Minibinder mutations against a DUF3805 domain-containing protein

The target was a DUF3805 domain-containing protein from a Marinimicrobia bacterium.

Target sequence: MENHLLNDYGWTLKIPWGYEVIVDSSEQQLFWIGREMPFRWLAVHWRDGAIVENYDSAKEFIMGFPLEYFKNIQYSAEYFKLFTTNKFNQRLAWKVNGLWESIDDTQGGPFLAYLFYDGITDKTYYIHAMVFHPGSNKVIHLQQLDLIARSFTVDN

Starting binder sequence: MVKEELEELFEKAKKLLGKKKLNEEEFEELKEAFKKQLEEEKENGEDEEKVEKDLKIVENAIRIRIYEKGDGDILVVFYSKNGDDLIVDLN

Predicted complex (target, then binder):
């Protein structure tokens, strides 16, 4: 899995045992993995070049992502905190902490995301991570997903 | 850093805000301006190890991007050929 990502897409993650591929599509520029107990998803989406330069364009990109690529998921506008951080592997990233919701309003949970540009690949990357674990502690699962996201590297 | 020099860097960066790709002249002008700023910080006895690392990133830069935060503050990011980034907050 890691070698395929590096060879075919020019980036990779360190993916723990037990994650399964939900989507792997160069046409959609989307790689989406998940596991159960609890349900945990991580997705990487990429675009050529630099496409985001300010808060408003970052927010528009991020809020549109789940509708376009997950279709039945949206991010809560009420519980959505977007800010810049230098703490994503010494990269500047737009970071989001927030809540996701199913469109039918039957499911929800926390998510985190990173939106950043990489100068070596000349691409913009979006990493989305979310947990569905109703009635139980979600923090440790988000922290584990955040570790996977922070393992992001590019072929140099 | 002299306040007037910082204001000049801010105005240069602000004029380039929103550009996806700087032309060669814009790139070299910003690169040289930041190199001069870092050399002055080195001469003023600032953290020499950090300044030397930052100078190396600027010298090896292959792209510069200018970002606007939600409050209007400007960030300038140098992307080096080695994969190291330098993030400069001009505010």
């Amino acid at each position: 899995m890691e070698n395929h990502l590096l060879n075919d897409y020019g980036w990779t993650l360190k993916i723990p045992w037990g994650y399964e591929v939900i989507v792997d599509s160069s046409e959609q520029q989307l790689f989406w993995i998940g596991r159960e107990m609890p349900f945990r998803w991580l997705a990487v989406h990429w675009r050529d070049g630099a496409i985001v330069e300010n808060y408003d364009s970052a927010k528009e990109f991020i809020m549109g992502f789940p509708l376009e690529y997950f279709k039945n998921i949206q991010y809560s506008a009420e519980y959505f905190k977007l800010f810049t951080t230098n703490k994503f592997n010494q990269r500047l990233a737009w970071k989001v902490n927030g809540l996701w919701e199913s469109i039918d309003d039957t499911q929800g949970g926390p998510f985190l995301a990173y939106l950043f540009y990489d100068g070596i690949t000349d691409k913009t990357y979006y990493i989305h991570a979310m947990v569905f674990h109703p009635g139980s502690n979600k923090v440790i699962h988000l922290q584990q997903l955040d570790l996977i996201a922070r393992s992001f590297t590019v072929d140099n | 850093m002299v306040k007037e020099e910082l204001e000049e860097l801010f105005e240069k960066a602000k004029k380039l805000l929103g550009k996806k790709k700087l032309n060669e002249e814009e790139f070299e002008e910003l690169k040289e301006a930041f190199k001069k700023q870092l050399e002055e910080e080195k001469e003023n006895g600032e953290d020499e190890e950090k300044v030397e690392k930052d100078l190396k990133i600027v010298e090896n830069a292959i792209r510069i991007r200018i970002y606007e935060k939600g409050d209007g503050d400007i960030l300038v990011v140098f992307y080096s050929k080695n994969g190291d980034d330098l993030i400069v907050d001009l505010n």

All structures and binding outcomes here were computed, not measured.

Mutant 1. Tyr79Thr with Ile87Glu was predicted to make the binder far less potent than the starting design. Binder Tyr79, on strand 2, had rested against target Tyr117 and Gly119, and Ile87, on strand 3, against target Asn86, Arg91 and Leu92. The mutant had no reliable pose. Shrinking the ring or putting a charge beside Leu92 could each have spoiled the packing.

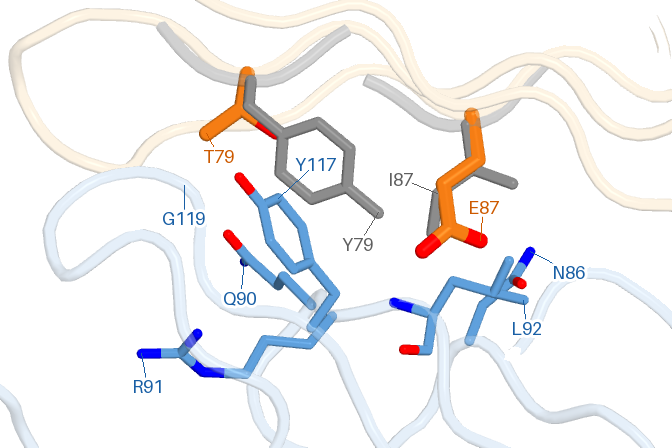
Tyr79Thr and Ile87Glu laid onto the earlier pose near target Asn86, Arg91, Leu92, Tyr117 and Gly119, with old side chains gray, new ones orange and target residues blue. Throughout, dashed lines are the polar contacts of just the one model drawn; only those that persist from model to model count as bonds in the text.

Mutant 2. Glu68Asp with Lys69Ala, on strand 1, left the modelled hold neither tighter nor looser. Asp68 kept the main-chain hydrogen bonds to target Glu53 and Tyr55, which need no particular side chain, and added contact with target Asn54. Lys69 had only grazed the target, whereas Ala69 sat against its Thr84. Neither mutation was kept.

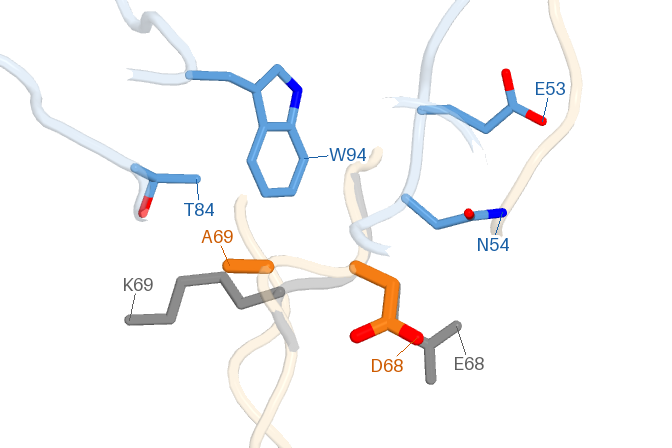
Glu68Asp and Lys69Ala beside target Glu53, Asn54, Thr84 and Trp94.

Mutant 3. The predicted outcome of Arg63Gly with Lys81Arg was a large loss of binding. Arg63, on strand 1, had lain against target Tyr117, hydrogen-bonded to it and formed a salt bridge with target Asp122. Loop residue Lys81 had only brushed target Ile120 and Asn156. No dependable complex emerged. Removing the arginine side chain was the likelier cause, though the mutations were not separated.

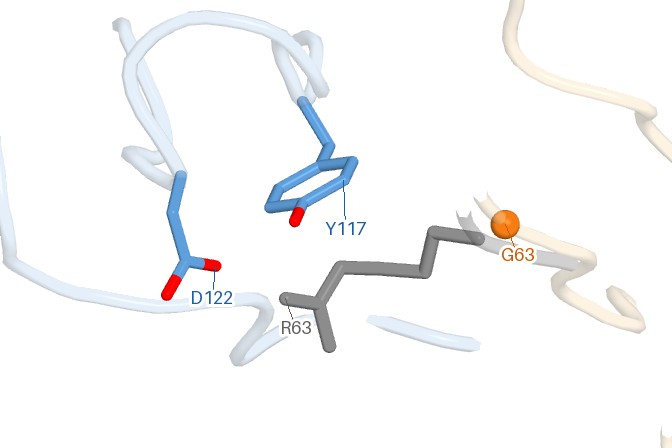
Arg63Gly beside target Tyr117 and Asp122.

Mutant 4. Asp85Asn, on strand 3, gave a large loss in predicted affinity. Both residues made only glancing contact with target Gln90 and Arg91, so the contacts did not explain it. The negative charge may have mattered near Arg91.

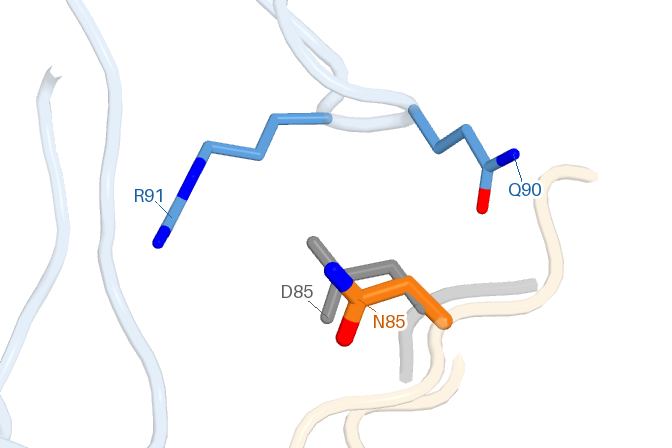
Asp85Asn beside target Gln90 and Arg91.

Mutant 5. Glu68Gln with Gly70Glu was predicted to make the binder more potent. Loop residue Gly70 had scarcely reached target Tyr55, but Glu70 packed against target Tyr55 and Phe83 and hydrogen-bonded to Thr84, including its backbone. Gln68 kept the main-chain bond to target Glu53 and lost the one to Tyr55. The new glutamate contacts were a plausible, though not isolated, source of the gain. This mutant became the working design.

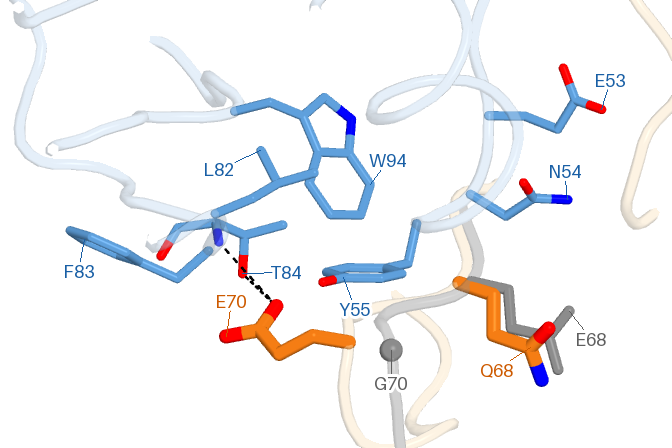
Glu68Gln and Gly70Glu among target Glu53, Tyr55, Phe83 and Thr84.

Mutant 6. With Tyr79Val, the modelled hold was far looser than the working design's. The contact with target Tyr117 and Gly119 gave way to an uncertain pose. Valine is hydrophobic but short, and probably could not cover the surface that the flat tyrosine ring had.

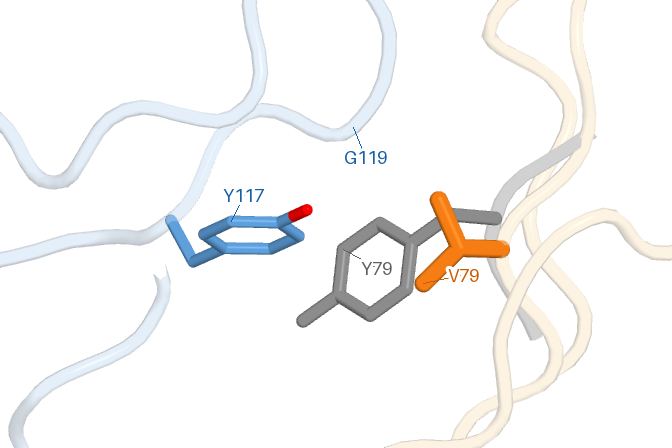
Tyr79Val beside target Tyr117 and Gly119.

Mutant 7. Glu70Asp with Tyr79Phe brought a large predicted loss of binding. No trustworthy pose was found. Aspartate may have been too short to reach target Thr84, while phenylalanine kept the ring that had faced target Tyr117 and Gly119 but lacked the hydroxyl. Either change could have been responsible.

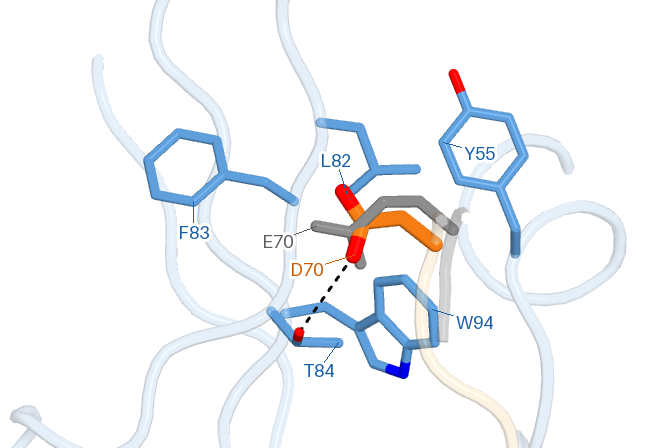
Glu70Asp near target Tyr55, Phe83 and Thr84.

Mutant 8. Phe34Ile with Arg63Lys produced no real change in computed affinity. Position 34, in helix 2, had no steady target contact with either residue. Lys63 reproduced the arginine's packing and hydrogen bond with target Tyr117 and its salt bridge with Asp122, suggesting that another long, positive side chain could serve. The pair was not adopted.

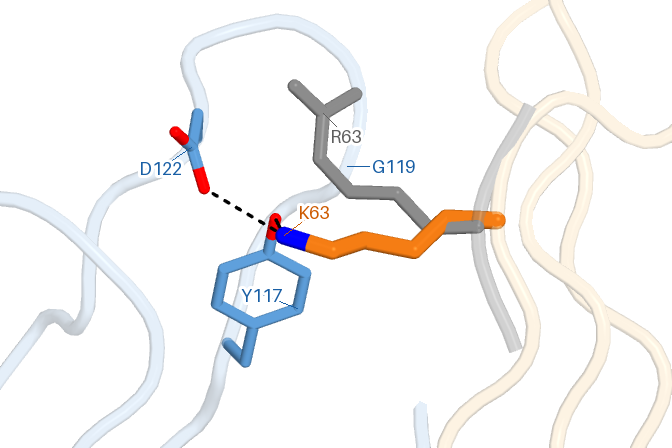
Arg63Lys beside target Tyr117 and Asp122.

Mutant 9. Tyr67Leu with Glu70Tyr was expected to leave the binder far less potent. Tyr67, on strand 1, had lain against target Glu53 and Leu92, and Glu70 had bonded to target Thr84. The mutant could not be placed with confidence. Losing a broad ring at 67 or trading the carboxylate for a bulky one at 70 might have disrupted the fit.

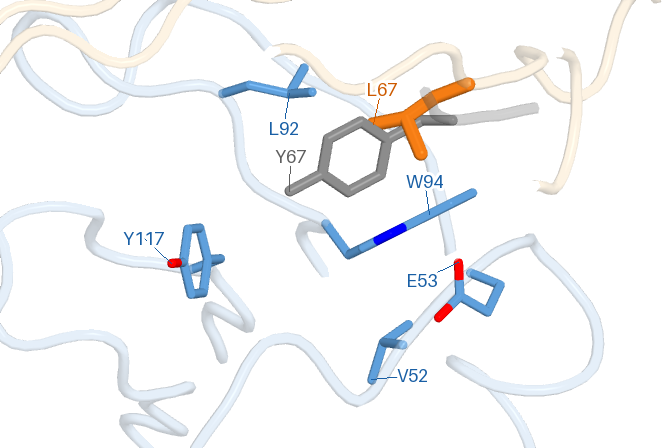
Tyr67Leu near target Val52, Glu53, Leu92 and Trp94.

Mutant 10. Leu75Phe with Asn82Gln greatly loosened the predicted hold. Leu75, on strand 2, had packed against target Leu92, and loop residue Asn82 had made a backbone hydrogen bond to target Asn156. The new pose was unreliable. Both replacements were larger, and crowding around Leu92 was one possible cause.

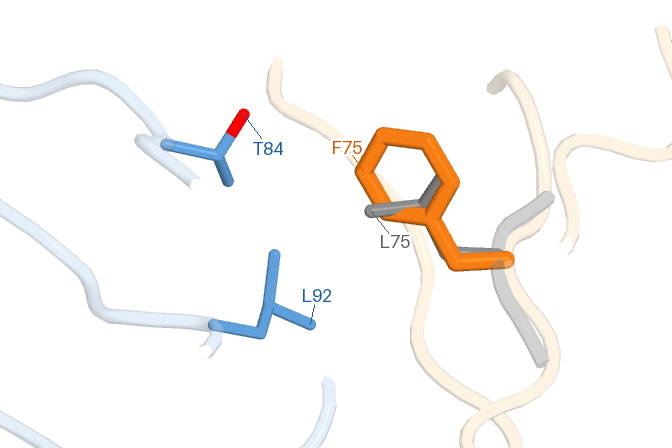
Leu75Phe beside target Thr84 and Leu92.

Mutant 11. The computed outcome of Lys20Glu with Lys69Glu was a large loss of binding. Lys20, in a loop, had lightly touched target Ala50, Ile51 and Glu53, and Lys69 had skimmed target Thr84 and Trp94. Such faint contacts did not account for the lack of a convincing pose, but two charge reversals may have made the binder repel acidic target residues such as Glu53.

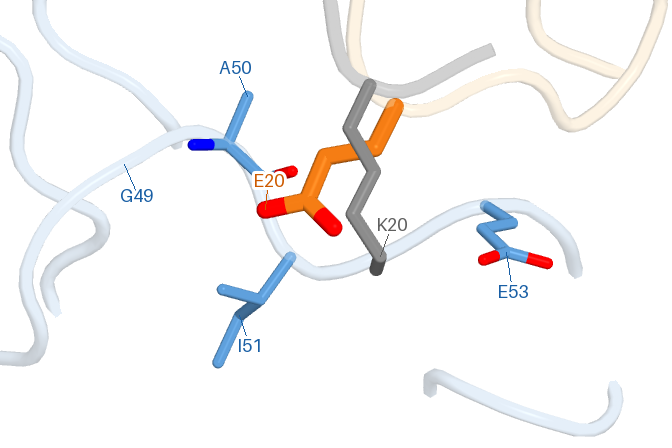
Lys20Glu near target Ala50, Ile51 and Glu53.

Mutant 12. Arg65Leu, on strand 1, gave a gain in predicted affinity. Leucine kept the arginine's packing against target Ala50 and Tyr117 and gave up its hydrogen bond to the backbone of target Val52. This largely nonpolar patch apparently suited a hydrocarbon side chain better than a charged one, which is costly to take out of water. The mutation joined the working design.

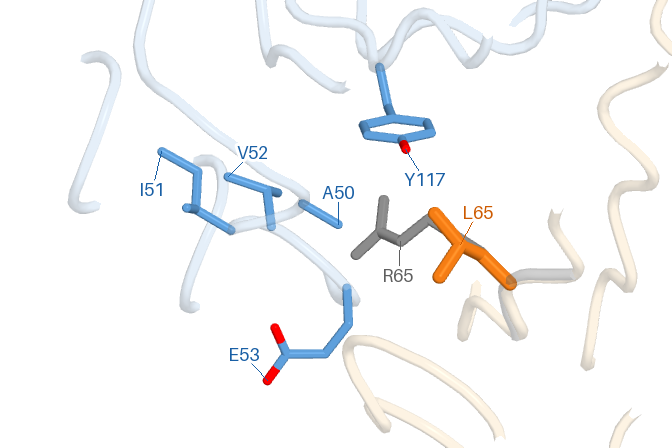
Arg65Leu among target Ala50, Val52 and Tyr117.

Mutant 13. Glu70Ala was predicted to render the binder less potent. Alanine still touched target Tyr55 but lost the Phe83 contact and the hydrogen bonds to Thr84. Binder Arg63 picked up packing against target Tyr117, evidently without making up the difference. This single mutation showed that the glutamate side chain contributed in the model.

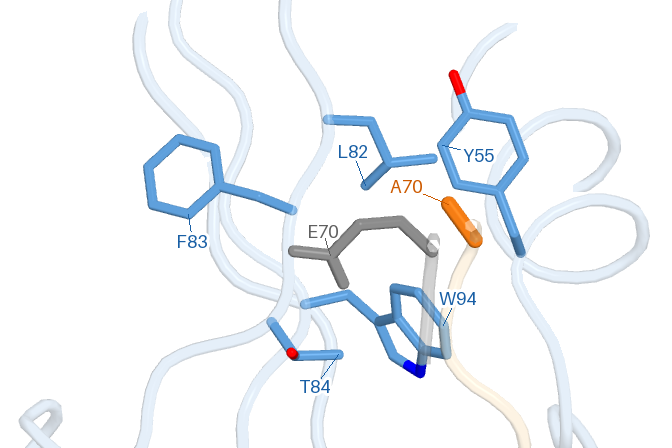
Glu70Ala near target Tyr55, Phe83 and Thr84.

Mutant 14. Arg63Leu made the modelled hold far looser and left no credible pose. A leucine side chain can supply neither the hydrogen bond to target Tyr117 nor the salt bridge to target Asp122. Unlike nearby position 65, this site seemed to need its charge.

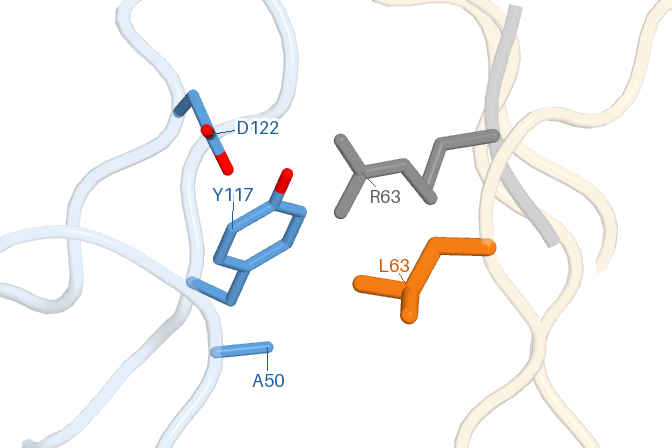
Arg63Leu beside target Ala50, Tyr117 and Asp122.

Mutant 15. Arg63Ile with Leu65Ile led to a large predicted loss of binding. Again the pose was uncertain, and again the partner for target Asp122 had been removed, which could have sufficed. Whether isoleucine could replace Leu65 against target Ala50 and Tyr117 remained open.

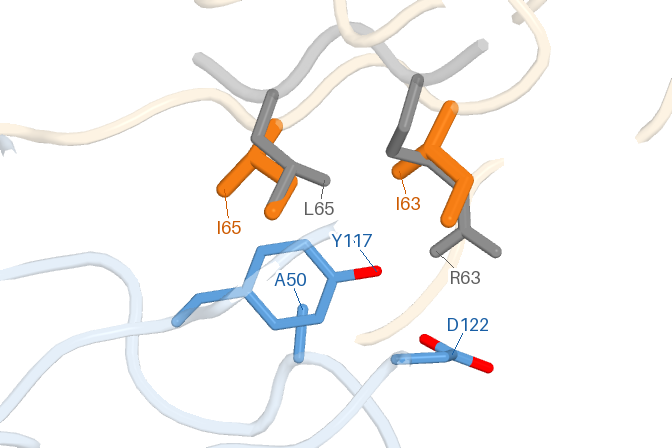
Arg63Ile and Leu65Ile near target Ala50, Tyr117 and Asp122.

Mutant 16. Glu70Asp with Gly72Asp showed a loss in computed affinity. Asp70 kept none of the glutamate's contacts with target Tyr55, Phe83 and Thr84, and position 72, on strand 2, had no lasting target contact before or after. Charge alone at 70 appeared insufficient without the reach, although Asp72 may also have disturbed the binder's own shape.

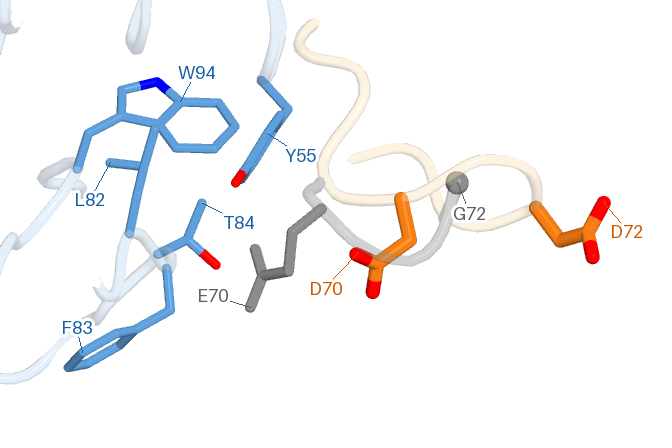
Glu70Asp and Gly72Asp near target Tyr55, Phe83 and Thr84.

Mutant 17. Lys81Phe was predicted to make the binder far less potent, with no well-defined complex. The lysine had made only marginal contact with target Ile120 and Asn156, so the contacts offered little explanation. This loop position may have favored a flexible, charged side chain over a hydrophobic ring.

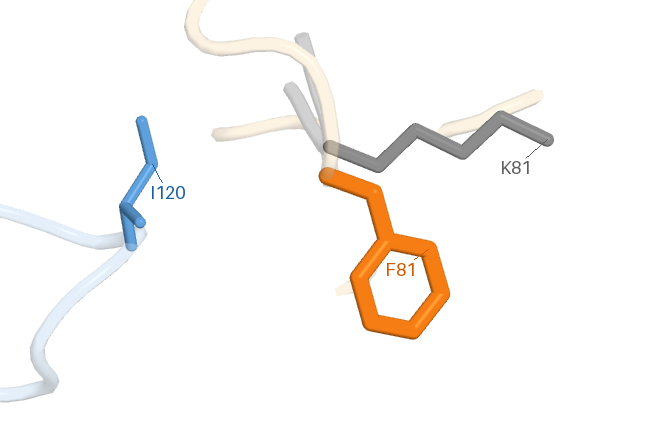
Lys81Phe beside target Ile120.

Mutant 18. Phe10Leu with Phe34Ile tightened the modelled hold. Neither position, in helices 1 and 2, made steady target contact before or after. Elsewhere, binder Leu17 came to rest against target Glu53, Arg63 gained packing against target Tyr117, and Lys20 lost a salt bridge to Glu53 that it had in the working design. The smaller side chains may have let the helices settle differently. Phe34Ile had been part of the neutral pair in mutant 8, but neither mutation was tried alone. Both were kept.

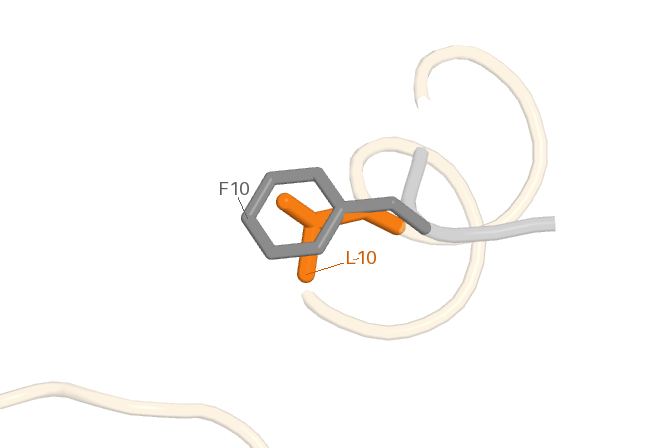
Phe10Leu, with no target residue close enough to be drawn.

The best design overall was mutant 18, carrying Phe10Leu, Phe34Ile, Arg65Leu, Glu68Gln and Gly70Glu. It was predicted to bind far better than the starting design, with a confidently modelled interface.

Final binder sequence: MVKEELEELLEKAKKLLGKKKLNEEEFEELKEAIKKQLEEEKENGEDEEKVEKDLKIVENAIRILIYQKEDGDILVVFYSKNGDDLIVDLN

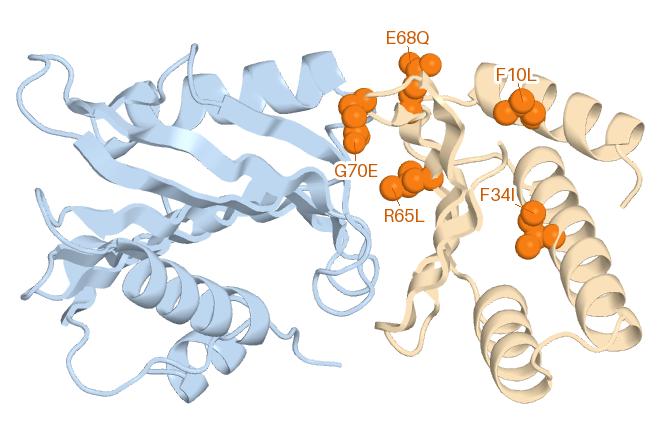
The whole final complex, with the target pale blue, the binder pale orange and the side chains that differ from the start as orange spheres.

The predictions favored a binder whose strand 1 and following loop matched each part of the target in turn. Position 63 needed a long, positive side chain, arginine or lysine, for target Asp122 and Tyr117. Position 65 did better with leucine than arginine against target Ala50 and Tyr117. Position 68 bonded to target Glu53 through its main chain and accommodated several polar residues. Position 70 favored glutamate, long enough to lie along target Tyr55 and Phe83 and bond to Thr84.

Binder Tyr79 covered target Tyr117 and Gly119, and Asn82 bonded to target Asn156. Binder Tyr67, Leu75, Val77 and Ile87 gathered around target Leu92, suggesting a need for nonpolar packing there, though none was mutated alone. Smaller hydrophobic residues at 10 and 34 were favored as a pair, apparently indirectly.

The predictions argued against uncharged residues at 63, shorter ones at 70 or 79, and making both Lys20 and Lys69 acidic. They also favored keeping Asp85 and Lys81, where single mutations were very costly even though both residues lay at the fringe of the interface.